Designing a nanobody against a DUF1934 family protein

A tyrosine on a loop, with a ring for packing and a hydroxyl for hydrogen bonding, is the most distinctive residue of this site on a DUF1934 family protein from Erysipelotrichaceae. Nearby strands and loops mix hydrophobic and acidic side chains. All structures and binding effects described here, however plausible, are computed rather than measured.

Target sequence: MTPFIVLKDLTNDEVVYEGEGTIRTQGGLQVIEFGGKDGAFRYSFDDRHCEITSRQEVTVHLNVGLDPVSHGWIDTPYGRIDVETFTKKYEIQNNVVEVAYTLSLHGNEQLFHFKLEIQEKE

Starting nanobody: EVQLVESGGGQVETGGSLRLSCQASGSYILILIMAWFRQRPGKEREFVATINFSDGSTTYGSSVKGRFTISRDNAKSTVYLQMNSLKPEDTAVYYCYALGYRSSSWGQGTQVTVSS

Predicted complex (target, then binder):
Amino acid sequence: MTPFIVLKDLTNDEVVYEGEGTIRTQGGLQVIEFGGKDGAFRYSFDDRHCEITSRQEVTVHLNVGLDPVSHGWIDTPYGRIDVETFTKKYEIQNNVVEVAYTLSLHGNEQLFHFKLEIQEKE
Amino acid sequence: EVQLVESGGGQVETGGSLRLSCQASGSYILILIMAWFRQRPGKEREFVATINFSDGSTTYGSSVKGRFTISRDNAKSTVYLQMNSLKPEDTAVYYCYALGYRSSSWGQGTQVTVSS
């Protein structure tokens, strides 16, 4: 089965990805991967926690979920950047994973809000 | 998109000092790293210095280590390059660079000329 994936950035009201992806179960987690040469995304999650990896110009590794404070990091050509995440929303309903979180860097914060929709039908 | 504006370039004698500034503005994205690069006459663009916005740590190119200092002003998204003990070999166009969460940006460059 080749699901259709839509990732929306709700902060900027834009579609980040729309196309085919893969879904599998691994160790009790759902793992969704999608993207291509211009960027790759991985959401590995259950009802309490989601590990997000996004690989574009930098590679982002985040943990979000019902435990609101977590650690993440960003791999760059110029070194690794450690970040703190604070989850504002983590909801899974039907085929939608909705996450909102802030990333905190020394004296700076930014809110991110994404909606990942899995469309299994044609 | 982040816009970067360099200033502080100019002409100085060997042994002198200059301080470059780079201010980030525009649609603000979380900035991860800011850096300085330079392009010497007839050479490719080369790394000068970086500052990590997470912990403030800095890294320098071997040819400038001990003479140049990168720093930032947290309140204004501005970075500086203090260049001391300047040599004719430091003559170049200096470029500011910002690496953000989803994109990177380059400034237009500022000329530094070190005379004998």

Numbering runs sequentially along each chain rather than following an antibody scheme. Replacements are always in the binder, whose variable loops are CDR1, CDR2 and CDR3. Each candidate is compared with the baseline, the best design so far, and paired replacements share responsibility for the outcome.

What follows from N52→L in CDR2 and Y97→N in CDR3? N52 grazes target R80 and I81, and Y97 packs against the loop tyrosine, target Y78.

Prediction: The candidate ranks worse. Neither new residue keeps a steady contact, and binder F37 also loses target Y78. Asparagine is probably too small and polar to stand in for the ring.

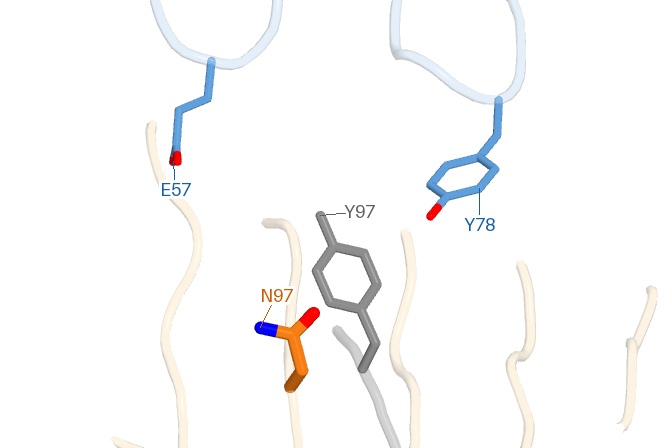
Y97→N near target E57 and Y78, with the old side chain gray, the new one orange and target residues blue. In every panel, a dashed line is a polar contact in that particular model; only those that persist from model to model count as bonds in the text.

How do L32→I in CDR1 and R102→G in CDR3 fare? L32 packs on target I74 and I81, while R102 forms salt bridges with target D9 and E14.

Prediction: The pair is predicted to impair binding severely, and no reliable pose emerges. Glycine cannot pair with the acids, and isoleucine's earlier branch may fit poorly.

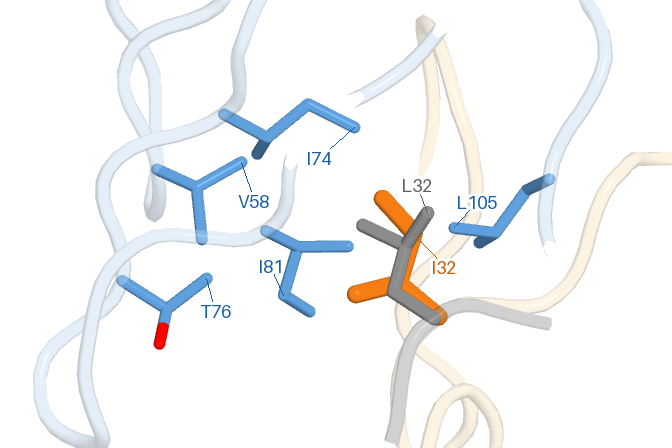
L32→I with target V58, I74, T76, I81 and L105.

What about F53→I in CDR2 with Y101→I in CDR3? F53 brushes target L105 and H106; binder Y101 lies against target V60, I74, L103 and F112.

Prediction: This candidate ranks better and becomes the baseline. I53 only grazes target H106, and I101 keeps I74 and F112. Binder R102 gains packing on target D9 and F112, though binder F37 and Y97 lose Y78. A smaller residue at 101 may let its neighbor settle closer.

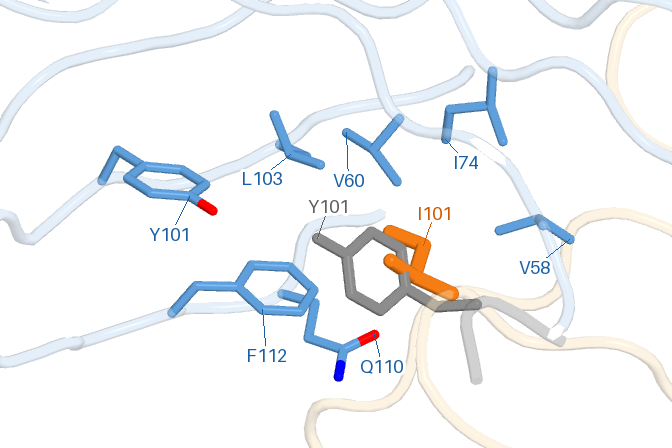
Y101→I with target V58, V60, I74, L103 and F112.

Do Y28→R and L30→V in CDR1 matter? Y28 skims target E109 and Q110. L30 packs on target L103, L105, N108 and Q110, and its backbone hydrogen bonds to Q110.

Prediction: The ranking is essentially unchanged, so the baseline stays. R28 remains peripheral, while V30 trades target L103 for E109 and keeps the hydrogen bond, which may explain the tolerance.

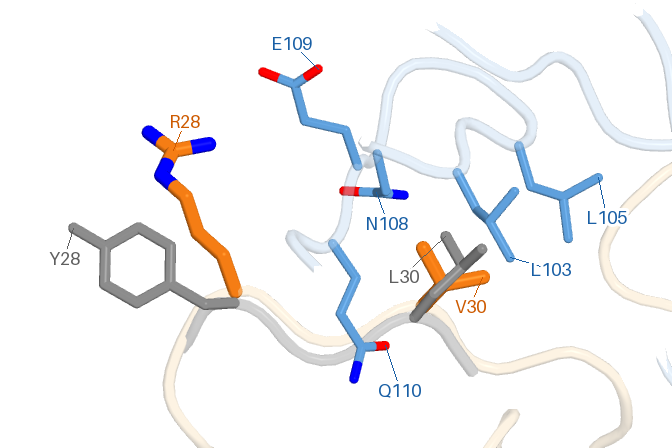
L30→V and Y28→R with target L103, L105, N108, E109 and Q110.

What happens with L32→F and I101→Y? Both old residues touch target I74, with L32 also on I81 and I101 on F112.

Prediction: These replacements are predicted to diminish binding. F32 adds target L105, and binder Y101 gives up I74 but reaches V60 and L103 and hydrogen bonds to the target's own Y101. Binder R102 loses its packing on target D9 and F112, suggesting that the rings displace their neighbors.

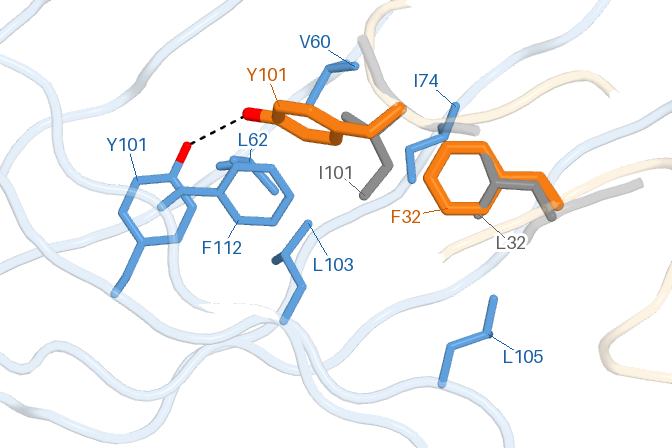
I101→Y and L32→F with target V60, I74, Y101, L103, L105 and F112.

Where do Y28→W and, in CDR2, S54→N lead? Y28 lies at the fringe by target E109 and Q110. S54 packs on target I81 and L105, with a backbone hydrogen bond to H106.

Prediction: The candidate ranks about level and is set aside. W28 grazes target H106, while N54 packs on it and bonds to its backbone. Binder I29 gains contacts as L30 loses several, perhaps an even trade.

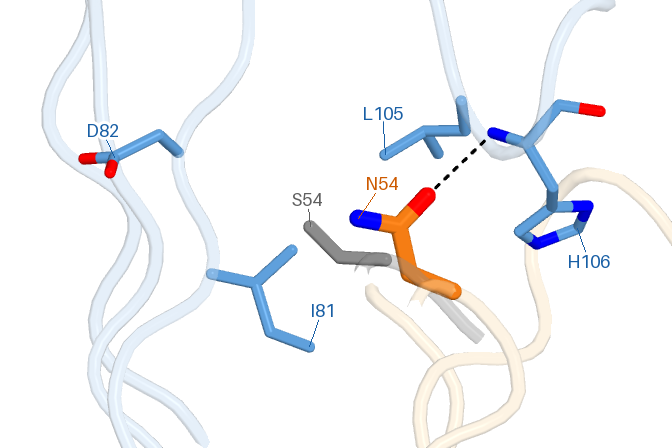
S54→N with target I81, D82, L105 and H106.

What is the effect of I53→F with S103→G in CDR3? The old residues make only glancing contact, with target H106 and E57 respectively.

Prediction: No appreciable change is predicted, and the baseline stands. Both positions stay marginal. New backbone hydrogen bonds from binder Y28 and I29 to target Q110 may offset packing lost by binder T50 and R102.

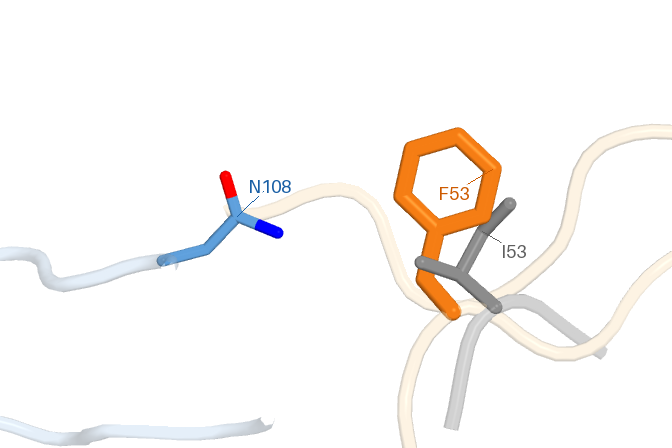
I53→F beside target N108.

How does I33→S in CDR1 combine with I101→Y? I33 rests on target Y78, and I101 on target I74 and F112.

Prediction: The candidate ranks far worse, with no dependable pose. Serine probably leaves the target's ring without a hydrophobic partner, and the tyrosine may add to the cost.

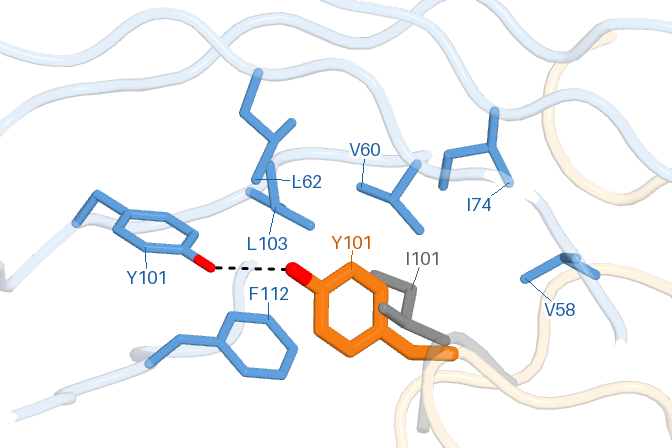
I101→Y with target V58, V60, I74, Y101, L103 and F112.

And if I101→Y comes with N52→S? I101 touches target I74 and F112, while N52 only brushes R80 and I81.

Prediction: This pairing is predicted to impair binding. S52 has no steady contact. Binder Y101 again bonds to target Y101 and loses I74, and binder R102 loses target F112. Since N52 touches so little, suspicion falls on the tyrosine.

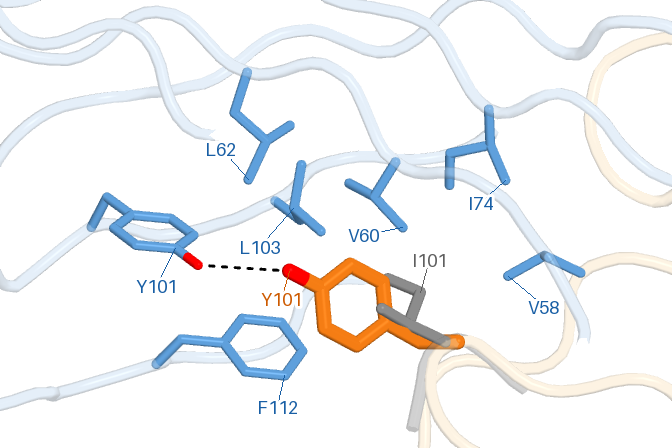
I101→Y with target V60, L62, I74, Y101, L103 and F112.

What comes of I53→F with S104→H in CDR3? I53 grazes target H106, and S104 hydrogen bonds to target E57 through both backbone and side chain.

Prediction: The pair is predicted to boost binding and forms the new baseline. F53 makes a backbone hydrogen bond to target H106, H104 keeps a bond to E57, and binder Y97 regains target Y78. Histidine is a plausible donor for the acid, and since I53→F previously appeared in a neutral pair, it may be the larger contributor.

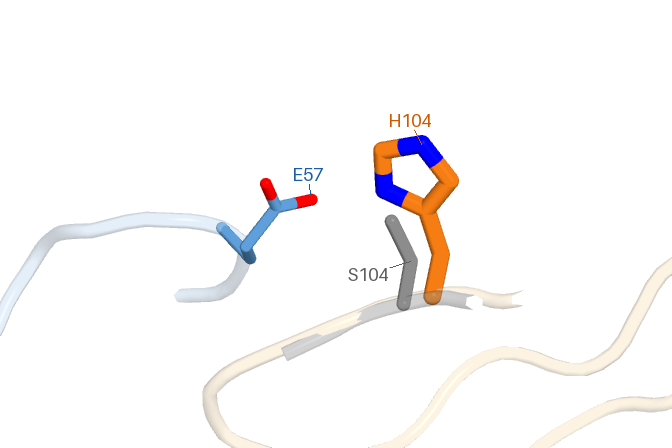
S104→H beside target E57.

How does the site respond to I33→T and Y97→R? Both old residues pack on target Y78, and I33 also meets I81.

Prediction: A far worse ranking results. T33 and R97 make only faint contact with those partners, although binder N52 gains target I81. The target's ring apparently prefers nonpolar surface to polar or charged groups.

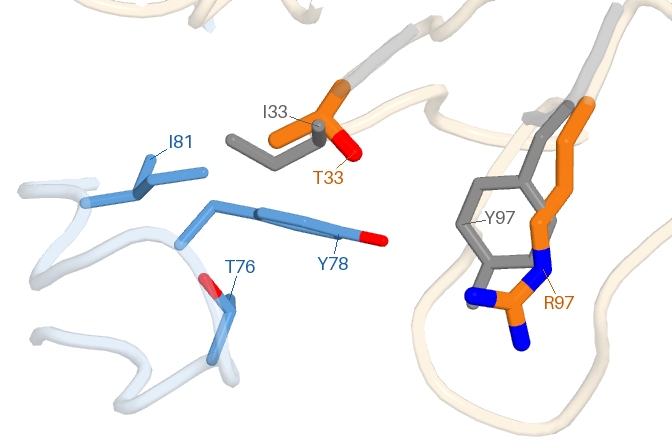
I33→T and Y97→R with target T76, Y78 and I81.

What do L32→Y and, in CDR2, T50→V do? L32 sits among target V58, I74 and I81, and T50 against Y78.

Prediction: They are predicted to diminish binding sharply, and the pose is uncertain. Valine resembles threonine in shape, so a bulky, hydroxyl-bearing ring in leucine's hydrophobic niche is the likelier cause.

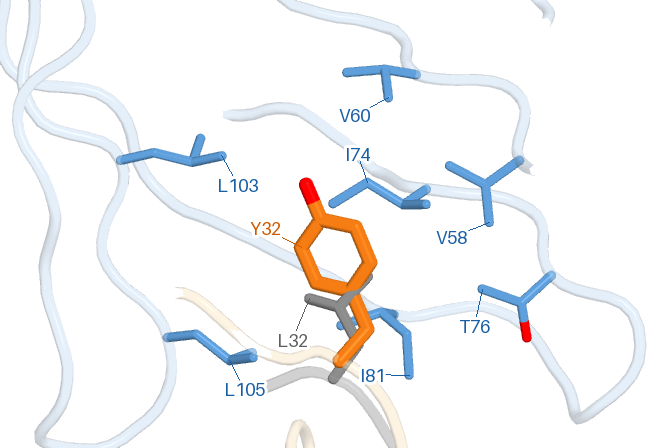
L32→Y with target V58, V60, I74, I81, L103 and L105.

Next, what of L30→Y and I33→M? L30 packs on target L103, L105 and N108 and bonds to Q110 through its backbone; I33 touches target Y78 and I81.

Prediction: The candidate ranks worse. Y30 exchanges those contacts for target F112, and M33 keeps only Y78. Binder I101 gains backbone hydrogen bonds with target E57 and V58 but leaves I74, and binder R102 loses its salt bridge to target D9. The larger ring may push the binder out of place.

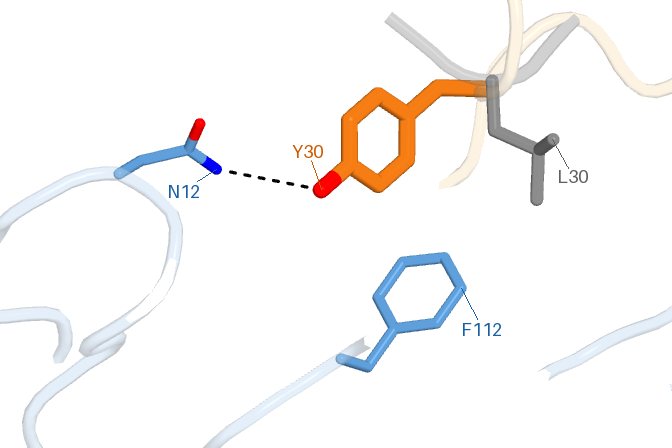
L30→Y with target N12 and F112, the old binder laid onto the new pose.

How do L30→I and L32→F compare with the two leucines? L30 contacts target L103, L105, N108 and Q110, and L32 contacts V58, I74 and I81.

Prediction: The combination is predicted to impair binding greatly. I30 loses target N108 and the backbone bond to Q110, F32 swaps V58 for L105, and binder I101 loses target I74. Shape seems to matter here as well as hydrophobicity.

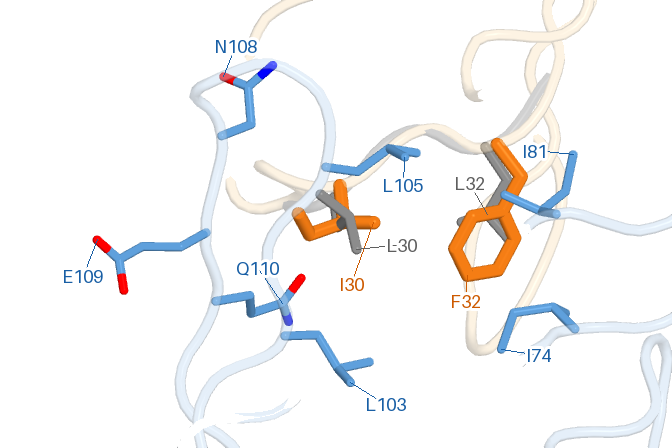
L30→I and L32→F with target I74, I81, L103, L105, N108 and Q110.

What results from Y28→W with S54→T? Y28 skims target E109 and Q110. S54 now packs on target I81 and hydrogen bonds to the backbone of D82 and, through its own backbone, to H106.

Prediction: This candidate ranks far worse. W28 stays peripheral, while T54 packs on target I81 and L105 but loses both hydrogen bonds. Y28→W was tolerated alongside asparagine, so threonine's branch may be distorting the loop.

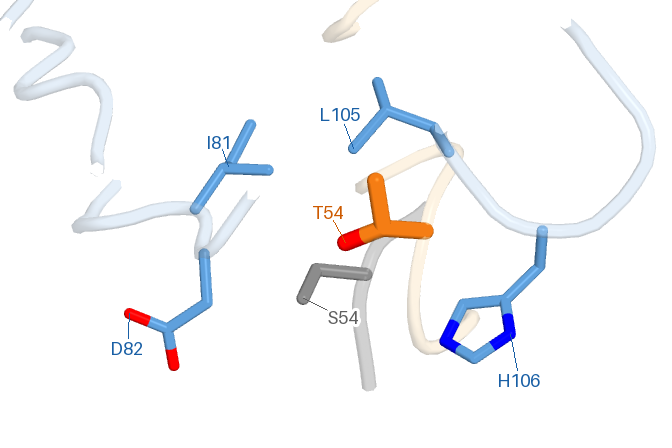
S54→T with target I81, D82, L105 and H106.

What if CDR3 carries L99→E and I101→Y? L99 packs on target V58 and T76, and I101 on I74 and F112.

Prediction: A large loss of binding is predicted. Binder Y101 adds target V60 and L103, and E99 keeps the old packing but lies close to target E57. Repulsion between the acids is a likely contributor.

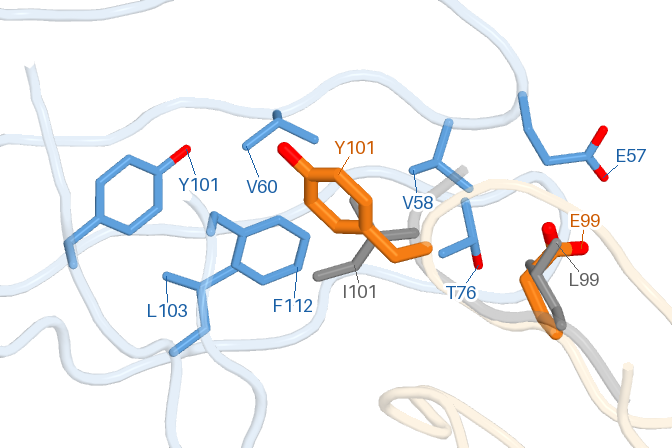
I101→Y and L99→E with target E57, V58, V60, T76, L103 and F112.

What is the outcome of S54→G and S103→T? S54 touches target I81 and hydrogen bonds with D82 and H106, while S103 brushes E57.

Prediction: These replacements are predicted to improve binding and are kept. G54 retains only the backbone bond to target H106, and T103 remains marginal. Binder L30 gains target E109 and binder N52 gains I81, while Y97 loses Y78. The contacts do not clearly explain the gain, but glycine may ease a backbone shape that threonine at 54 resists.

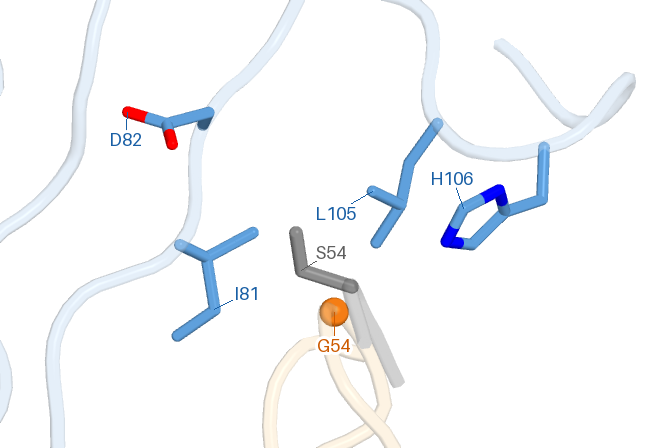
S54→G with target I81, D82, L105 and H106.

That candidate is the overall best, ranking far better than the start with a confidently modelled interface. It carries S54→G, Y101→I, S103→T and S104→H, with F53 restored.

Final nanobody: EVQLVESGGGQVETGGSLRLSCQASGSYILILIMAWFRQRPGKEREFVATINFGDGSTTYGSSVKGRFTISRDNAKSTVYLQMNSLKPEDTAVYYCYALGIRTHSWGQGTQVTVSS

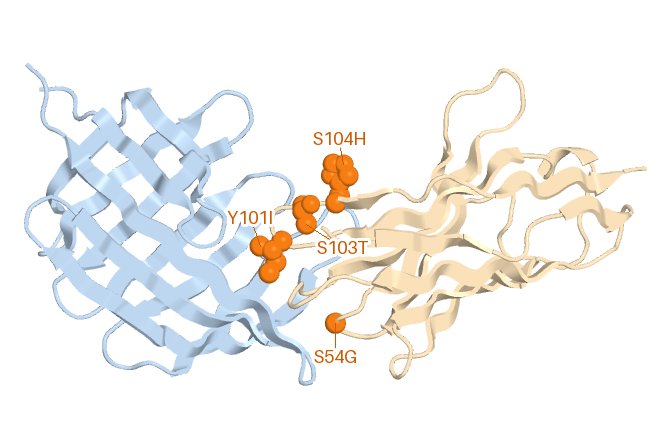
The final complex, with the target pale blue, the binder pale orange and side chains that differ from the start as orange spheres.

For this target, the predictions favor aliphatic side chains on the hydrophobic patch: binder L30 on target L103 and L105, L32 among V58, I74 and I81, I33 on Y78 and I81, L99 on V58 and T76, and I101 on I74 and F112. They also favor arginine at binder 102 for target D9 and E14, histidine at 104 for E57, glycine at 54, and backbone hydrogen bonds from 30 to Q110 and from 54 to H106. Binder position 28 seems more forgiving. Although no replacement was tested alone, the predictions argue against rings at binder 30, 32 and 101, polar replacements at 33 and 97, threonine at 54, and an acid at 99 beside target E57.